# Building a minibinder around a loop phenylalanine

A phenylalanine sits on a loop of the target, and the starting binder gathers hydrophobic side chains from its first and third helices around that ring. The target is a DUF2147 domain-containing protein from an unclassified Flavobacterium, possibly a single domain of it, and the binder has 69 residues. Nothing here is backed by an affinity experiment: structures and outcomes alike are predictions.

Target sequence: MMKLILFFIFFTTTIFAQSIEGKWKTIDTKTQTELSIIEIYKKNNQYYGKLIKILNVLSSHADCEKCSMKIKNNSLIGKDVIVKMVKDDKQYKGKLIDPFSDKSYNCTINIITNSSLEINAYSILPIFGRTQNWIKHSE

Starting binder: PSLDELYDQFLDPGSDEDRIRAGRRILKRAQELLAEVEGNPGKQKEKEYYQFLIRLMQIFLSFEEQHDN

Modelled complex:
Amino acid sequence: MMKLILFFIFFTTTIFAQSIEGKWKTIDTKTQTELSIIEIYKKNNQYYGKLIKILNVLSSHADCEKCSMKIKNNSLIGKDVIVKMVKDDKQYKGKLIDPFSDKSYNCTINIITNSSLEINAYSILPIFGRTQNWIKHSE
Amino acid sequence: PSLDELYDQFLDPGSDEDRIRAGRRILKRAQELLAEVEGNPGKQKEKEYYQFLIRLMQIFLSFEEQHDN
């Protein structure tokens, strides 16, 4: 019966090329606190990531008059903190930018699952770098 | 040192290490100040400001402490 053969074809046809594009939560490893949302996007065949949100703060409440106004919350939103990432086999390679100092670090990104990334940033060699896991942000 | 003095060190540091040290001090001081106001409903604006500082320094340190090996 030819109809049973069509059923098996449906199970073999999809190979997903996973992408690092999307919104990702950054996590503080010491406290397990969700810190920020980074949006990774593609531009000119390279990948970039911009800081789009600082988590667990109320924007209207940071206007305390007796508090210092030297550090502004809006100075970071929209800055690219991941730049010029290029896919090289199973890994992405490029730069991480500290949005406070504009200091640049070498950066690799690995897809761990469909909802988690491993980010390694280093100055000289990857083995001396430090790693974070970023978690997919739905919404 | 006061938060204002720590802000000056953070914004205009003598070195990258001085900025990181200032960031760690701001984080610790903001946590201490948050604890002092936590149970006081008259201090809601200060509480939210200290929470903002804590988050901001955690973001900063997540960039710098990973690259300072």

The phenylalanine is the target's F100. Each design below edits the parent sequence, meaning the best binder so far, and is compared with it. Edits always refer to binder residues.

## The third helix and the rim beside it

Q: What does S62T, late in the third helix, do to the starting binder?

A: Predicted affinity falls sharply. The binder's S62 hydrogen-bonds through its backbone to the target's Q132, and with threonine the complex can no longer be modelled reliably. Threonine adds only a methyl group and can offer the same backbone bond, so the contacts do not explain the loss. The parent sequence stays.

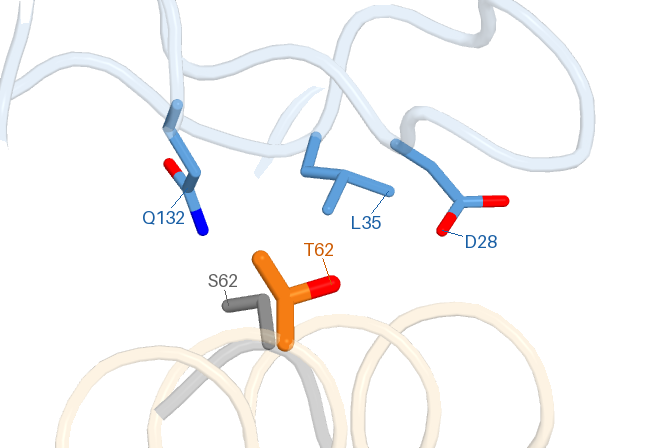
S62T, overlaid on the parent's pose near target D28, L35 and Q132, with the old side chain gray, the new one orange and target residues blue. These views use one predicted model apiece and draw its polar contacts as dashes; the description keeps to bonds found in a majority of the models.

Q: How does D16Y+L56F fare, with one edit in the second helix and one in the third?

A: The pair is predicted to impair binding severely. In the parent, D16 forms a salt bridge with the target's K103, while L56 nestles against target I71, L76 and F100. The variant has no dependable placement. Tyrosine gives up the charge and phenylalanine may crowd a hydrophobic spot, but either edit could be responsible.

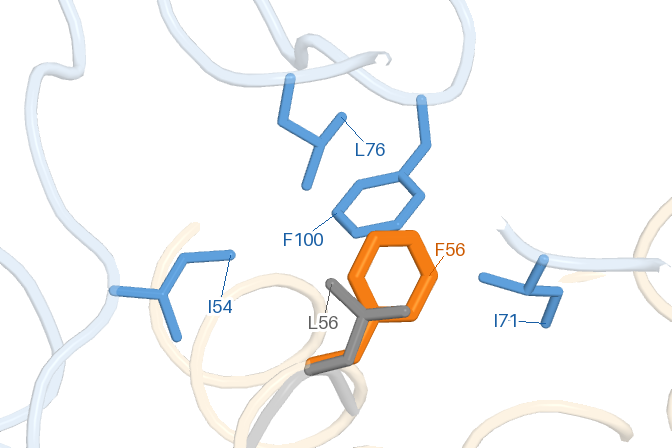
L56F, overlaid on the parent's pose among target I54, I71, L76 and F100.

## The end of the third helix

Q: What happens with Q66L?

A: Predicted affinity rises. The binder's glutamine rests against target R130, whereas leucine reaches L96, I119, A121, T131 and Q132 on the target's strands. Much of that patch is nonpolar and probably suits a hydrocarbon better than an amide. Nearby, the binder's S62 gains a further hydrogen bond to target Q132 and its H67 gains one to target D98, although its E64 loses one to target Y105. Q66L enters the parent sequence.

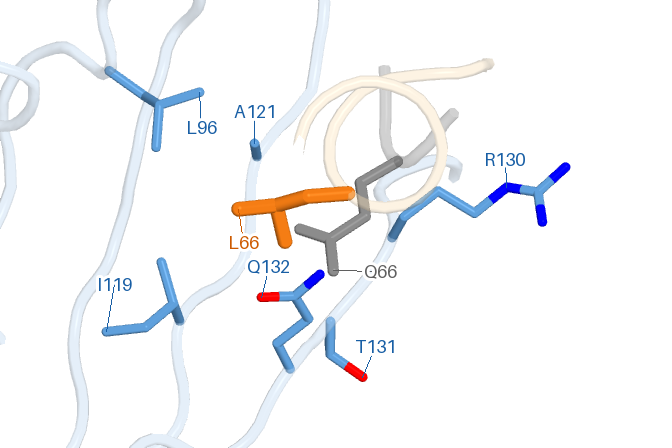
Q66L with target L96, I119, A121, R130, T131 and Q132.

Q: What is the effect of L66R+D68F?

A: The predicted effect is strongly negative. Arginine leaves the patch that leucine fills and only grazes the target's F128. In the binder's tail, D68 has a backbone hydrogen bond to target R130, while F68 finds no lasting partner. A charge is plausibly unwelcome on the nonpolar patch, though the two edits cannot be judged separately.

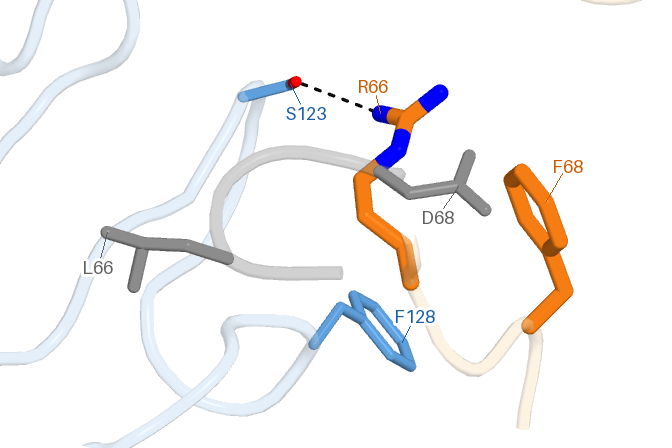
L66R+D68F near target S123 and F128, with the old binder laid onto the new pose.

## The middle of the third helix

Q: How does the design respond to Q58H?

A: This edit is expected to hurt a great deal. The binder's Q58 lies against L35 on a target strand, and histidine hardly reaches it. The binder's S62 also loses its hydrogen bonds to target Q132. A rigid ring may follow this surface less well than a flexible glutamine, disturbing the next turn of the helix.

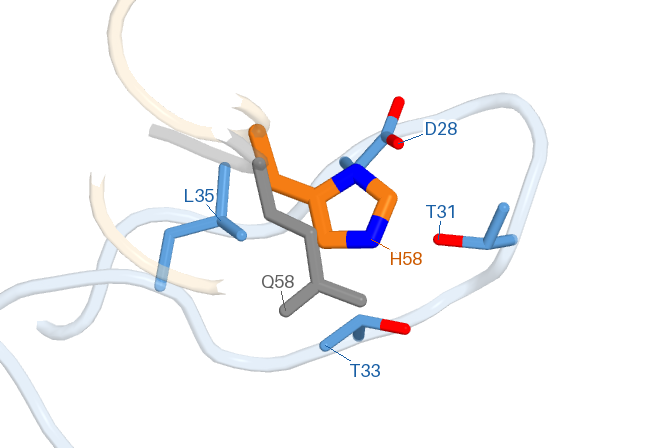
Q58H beside target D28, T31, T33 and L35.

Q: What does F63R do?

A: Predicted affinity falls steeply. The binder's F63 sits among the target's V81, L96 and P99, and no trustworthy complex emerges with arginine. These nonpolar neighbors offer nothing to offset a buried charge, which is the likely difficulty.

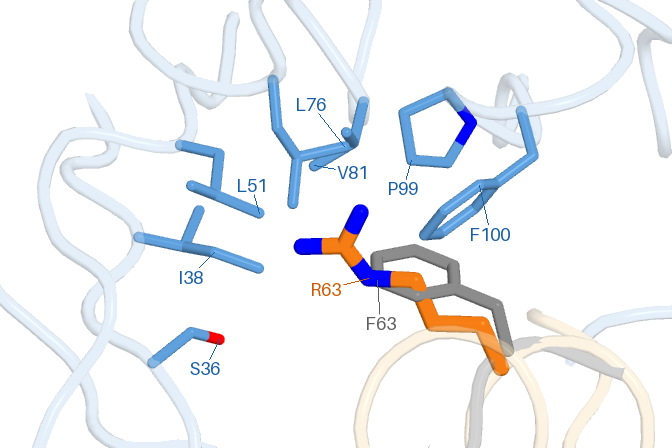
F63R, overlaid on the parent's pose near target V81, P99 and F100.

Q: What comes of the combination L56A+F63R?

A: It is predicted to impair binding heavily. In this parent, L56 touches target I71 and F100 and F63 occupies its hydrophobic hollow, while the variant has no reliable binding position. Alanine probably leaves a gap, but F63R is already very costly alone, so the design says little about L56A.

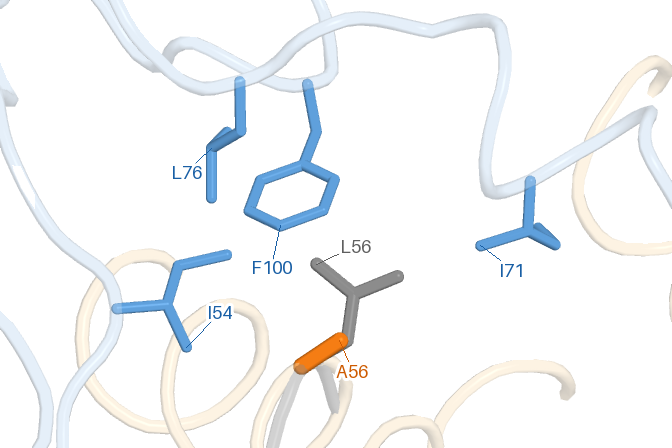
L56A, overlaid on the parent's pose among target I54, I71, L76 and F100.

## The helix tip and the tail

Q: What follows from L66M?

A: Predicted affinity is essentially unchanged. Methionine keeps leucine's contacts with target L96, A121 and Q132 but lets go of I119 and T131. Hydrophobic character therefore seems to matter more here than exact shape. The parent sequence retains leucine.

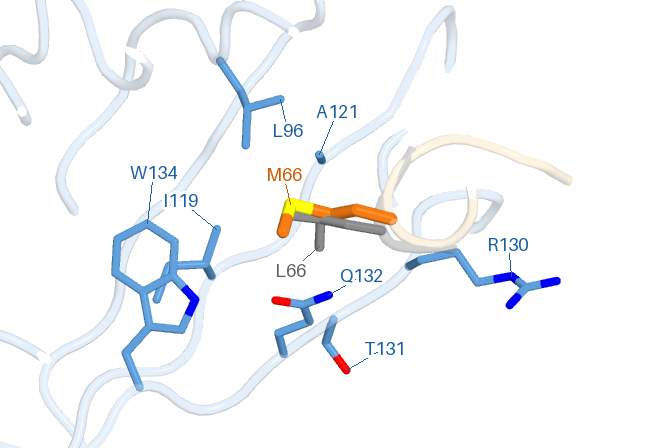
L66M with target L96, I119, A121, T131 and Q132.

Q: How does S62T+D68P compare with the parent sequence?

A: Predicted affinity rises substantially. The binder's D68 trades its backbone hydrogen bond with target R130 for a proline lying against target Y105, Y122 and S123. Proline pairs well with aromatic rings and may also steady the tail. T62 keeps the backbone bond to target Q132 but loses serine's additional one, and the binder's L66 picks up target R130.

The new contacts make proline an appealing explanation, yet it is never tried alone. S62T by itself is very unfavorable in the starting binder, so its effect may depend on the surrounding sequence. Both edits are carried forward, joining Q66L.

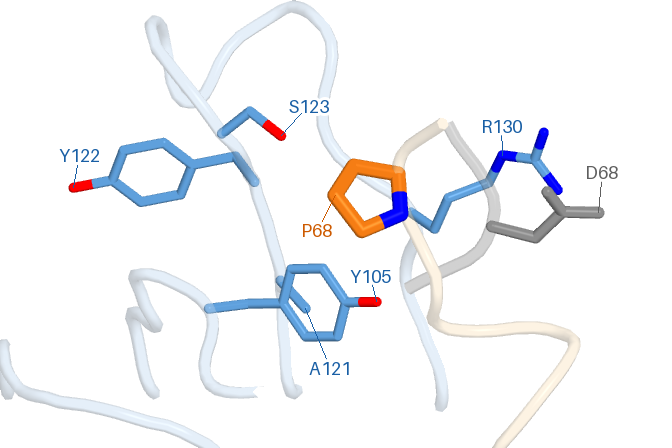
D68P with target Y105, A121, Y122, S123 and R130.

## The side facing the target's helix and adjoining loop

Q: What does L53N, in the third helix, change?

A: The predicted effect is neutral. Leucine leans on K70 in a target helix, and asparagine holds no steady contact. Other contacts shuffle: the binder's F52 gains target K72 and N73, while its E48 loses a hydrogen bond to target S59. Leucine's contact appears dispensable or compensated, and the parent sequence stays.

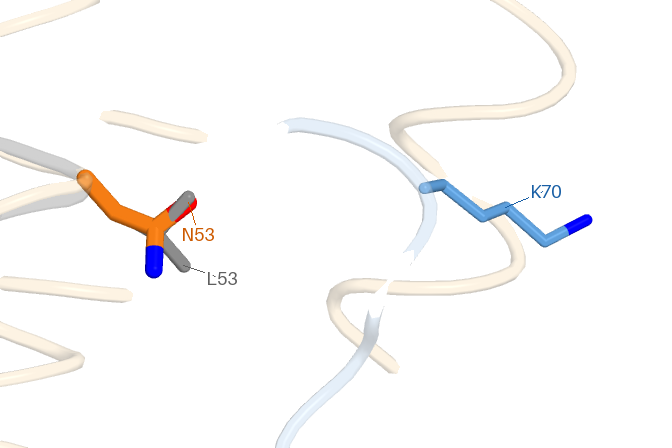
L53N beside target K70.

Q: And L11M, in the first helix?

A: It is expected neither to help nor to hurt. In this parent, L11 merely brushes the target's N73 and N74, and methionine makes no persistent contact. Exchanging similar side chains at the fringe probably puts little at stake. The edit is not kept.

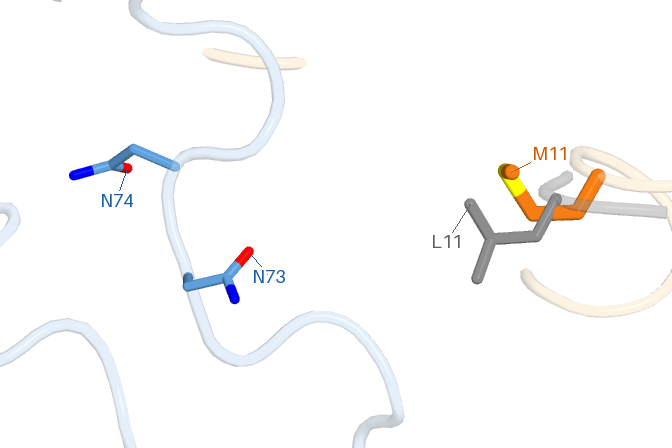
L11M near target N73 and N74.

Q: What happens with E48N, early in the third helix?

A: The edit is predicted to improve binding. Both side chains touch the target's L58, but the hydrogen bond moves from target S59 to the backbone of target D63. A shorter, neutral amide can donate a hydrogen bond and would avoid repulsion from that aspartate, which may explain the gain despite some lost packing by the binder's F52 and R55. E48N joins the parent sequence.

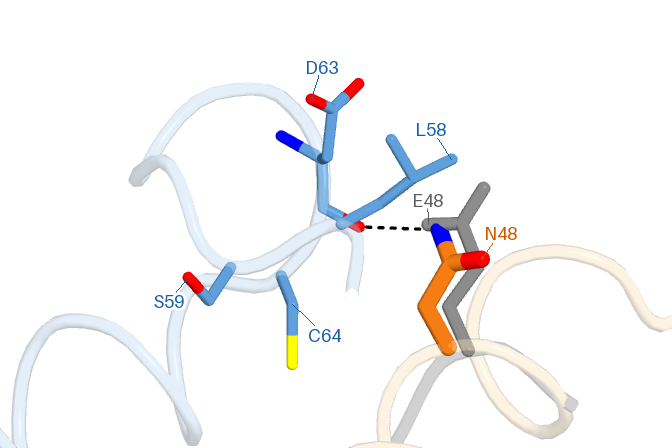
E48N with target L58, S59, D63 and C64.

## Along the face of the third helix

Q: How does Q58W fare?

A: Predicted affinity falls. Tryptophan keeps glutamine's contact with target L35 and adds target T33, so the contacts alone do not account for the decline. Taken with Q58H, the result suggests that this position prefers a slender, flexible side chain to a ring.

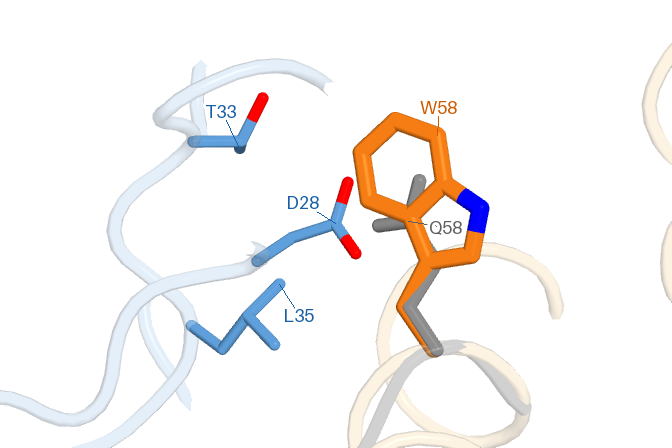
Q58W beside target D28, T33 and L35.

Q: What is the outcome of F63H?

A: The predicted effect is negative, and large. Phenylalanine sits against target V81 and P99 in this parent, and the histidine variant cannot be placed with confidence. Histidine keeps a ring but is smaller and more polar. Since arginine is also unfavorable, the hollow seems to need hydrophobic bulk.

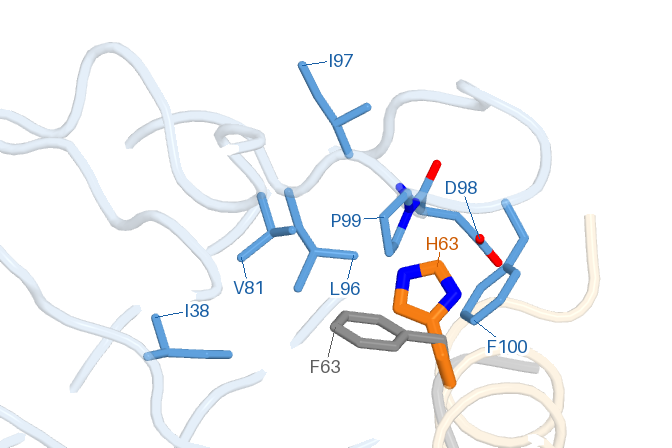
F63H, overlaid on the parent's pose near target V81, L96, P99 and F100.

Q: What about F52H?

A: It is expected to hurt considerably. The binder's F52 lies against target C67, K70 and I71, whereas histidine shifts to C64, C67 and N73. The binder also loses the hydrogen bonds from its N48 to target D63 and from its Y7 to target N74. The polar ring probably seats less well on the target's helix, unsettling its neighbors.

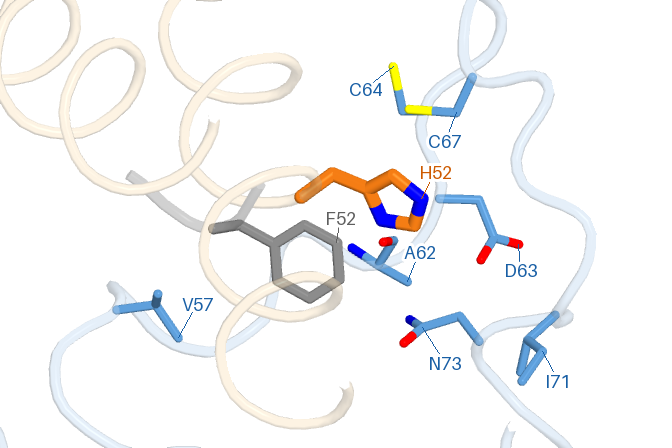
F52H among target C64, C67, I71 and N73.

Q: How does E65I affect the design?

A: Predicted affinity falls a long way. The binder's E65 only skims target T29, R130 and Q132, yet isoleucine leaves no credible model of the complex. Such light contacts do not explain so large a loss. Glutamate may supply useful charge near the arginine, or favor the helix more than isoleucine does.

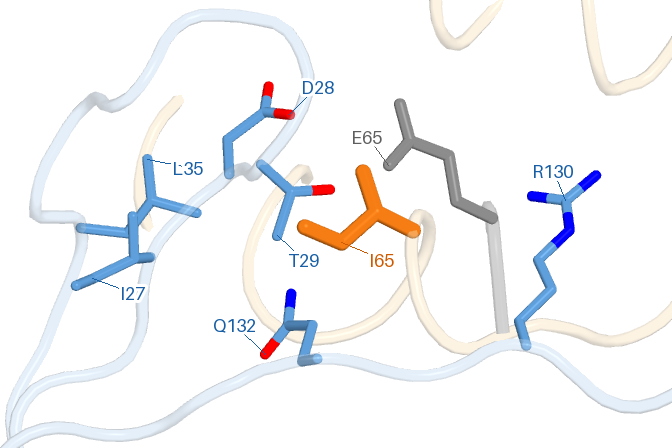
E65I, overlaid on the parent's pose near target T29, R130 and Q132.

Q: What does L56V do?

A: Predicted affinity holds about level. Leucine and valine both touch the target's F100, so a somewhat smaller aliphatic side chain appears sufficient beside that ring. With no clear advantage for valine, the parent sequence keeps leucine.

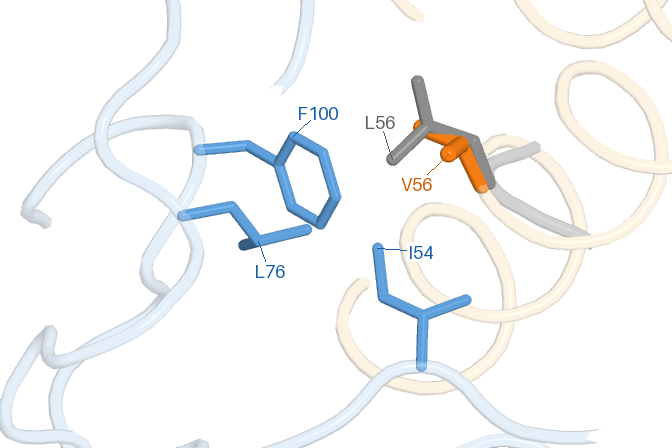
L56V with target I54, L76 and F100.

## The first helix

Q: What is the effect of Y7N?

A: It is predicted to impair binding greatly. The binder's Y7 lies along target K70 and hydrogen-bonds to target N74, while asparagine scarcely reaches the lysine. The binder's Y49 and L53 lose K70 too, and its N48 loses the bond to target D63. The long aromatic side chain seems to brace this whole side of the interface.

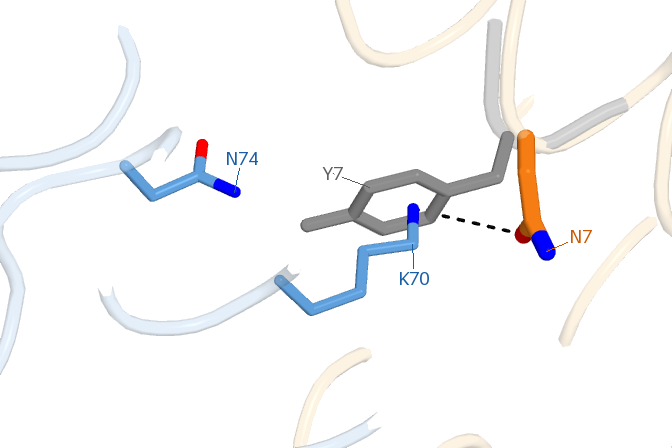
Y7N beside target K70 and N74.

## The assembled interface

The best design carries E48N+S62T+Q66L+D68P. Its predicted binding is far better than that of the starting binder, and its interface is modelled with confidence.

Final binder: PSLDELYDQFLDPGSDEDRIRAGRRILKRAQELLAEVEGNPGKQKEKNYYQFLIRLMQIFLTFEELHPN

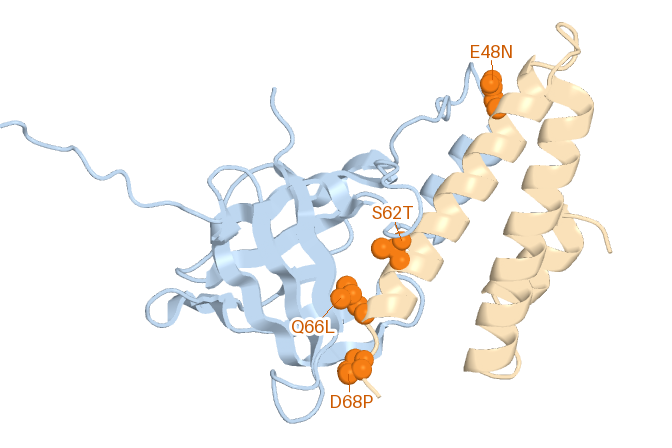
The whole final complex, with the target pale blue, the binder pale orange and side chains that differ from the start as orange spheres.

## What this target wants from a binder

The predictions favor a hydrophobic helix face with support at both ends. In the middle, the binder's F10, L56, I59 and F60 surround target F100, and valine serves about as well as leucine at 56. Binder position 63 calls for a large nonpolar ring against target V81 and P99.

At one end, the target's helix around K70 is best met by the binder's Y7 and F52, with a neutral amide at binder position 48 bonding to the target's loop backbone. At the other, the models favor leucine or methionine at binder position 66, and proline at 68 beside target Y105 and Y122, supported only in combination with T62. Binder positions 11 and 53 tolerate the edits tried.

The predictions argue against arginine or histidine at binder position 63, histidine at 52, rings at 58, isoleucine at 65 and asparagine at 7. They also disfavor D16Y+L56F and L66R+D68F as pairs, and S62T alone in the starting binder. Added contacts do not guarantee a predicted gain, and a lightly touching residue is not always free to change.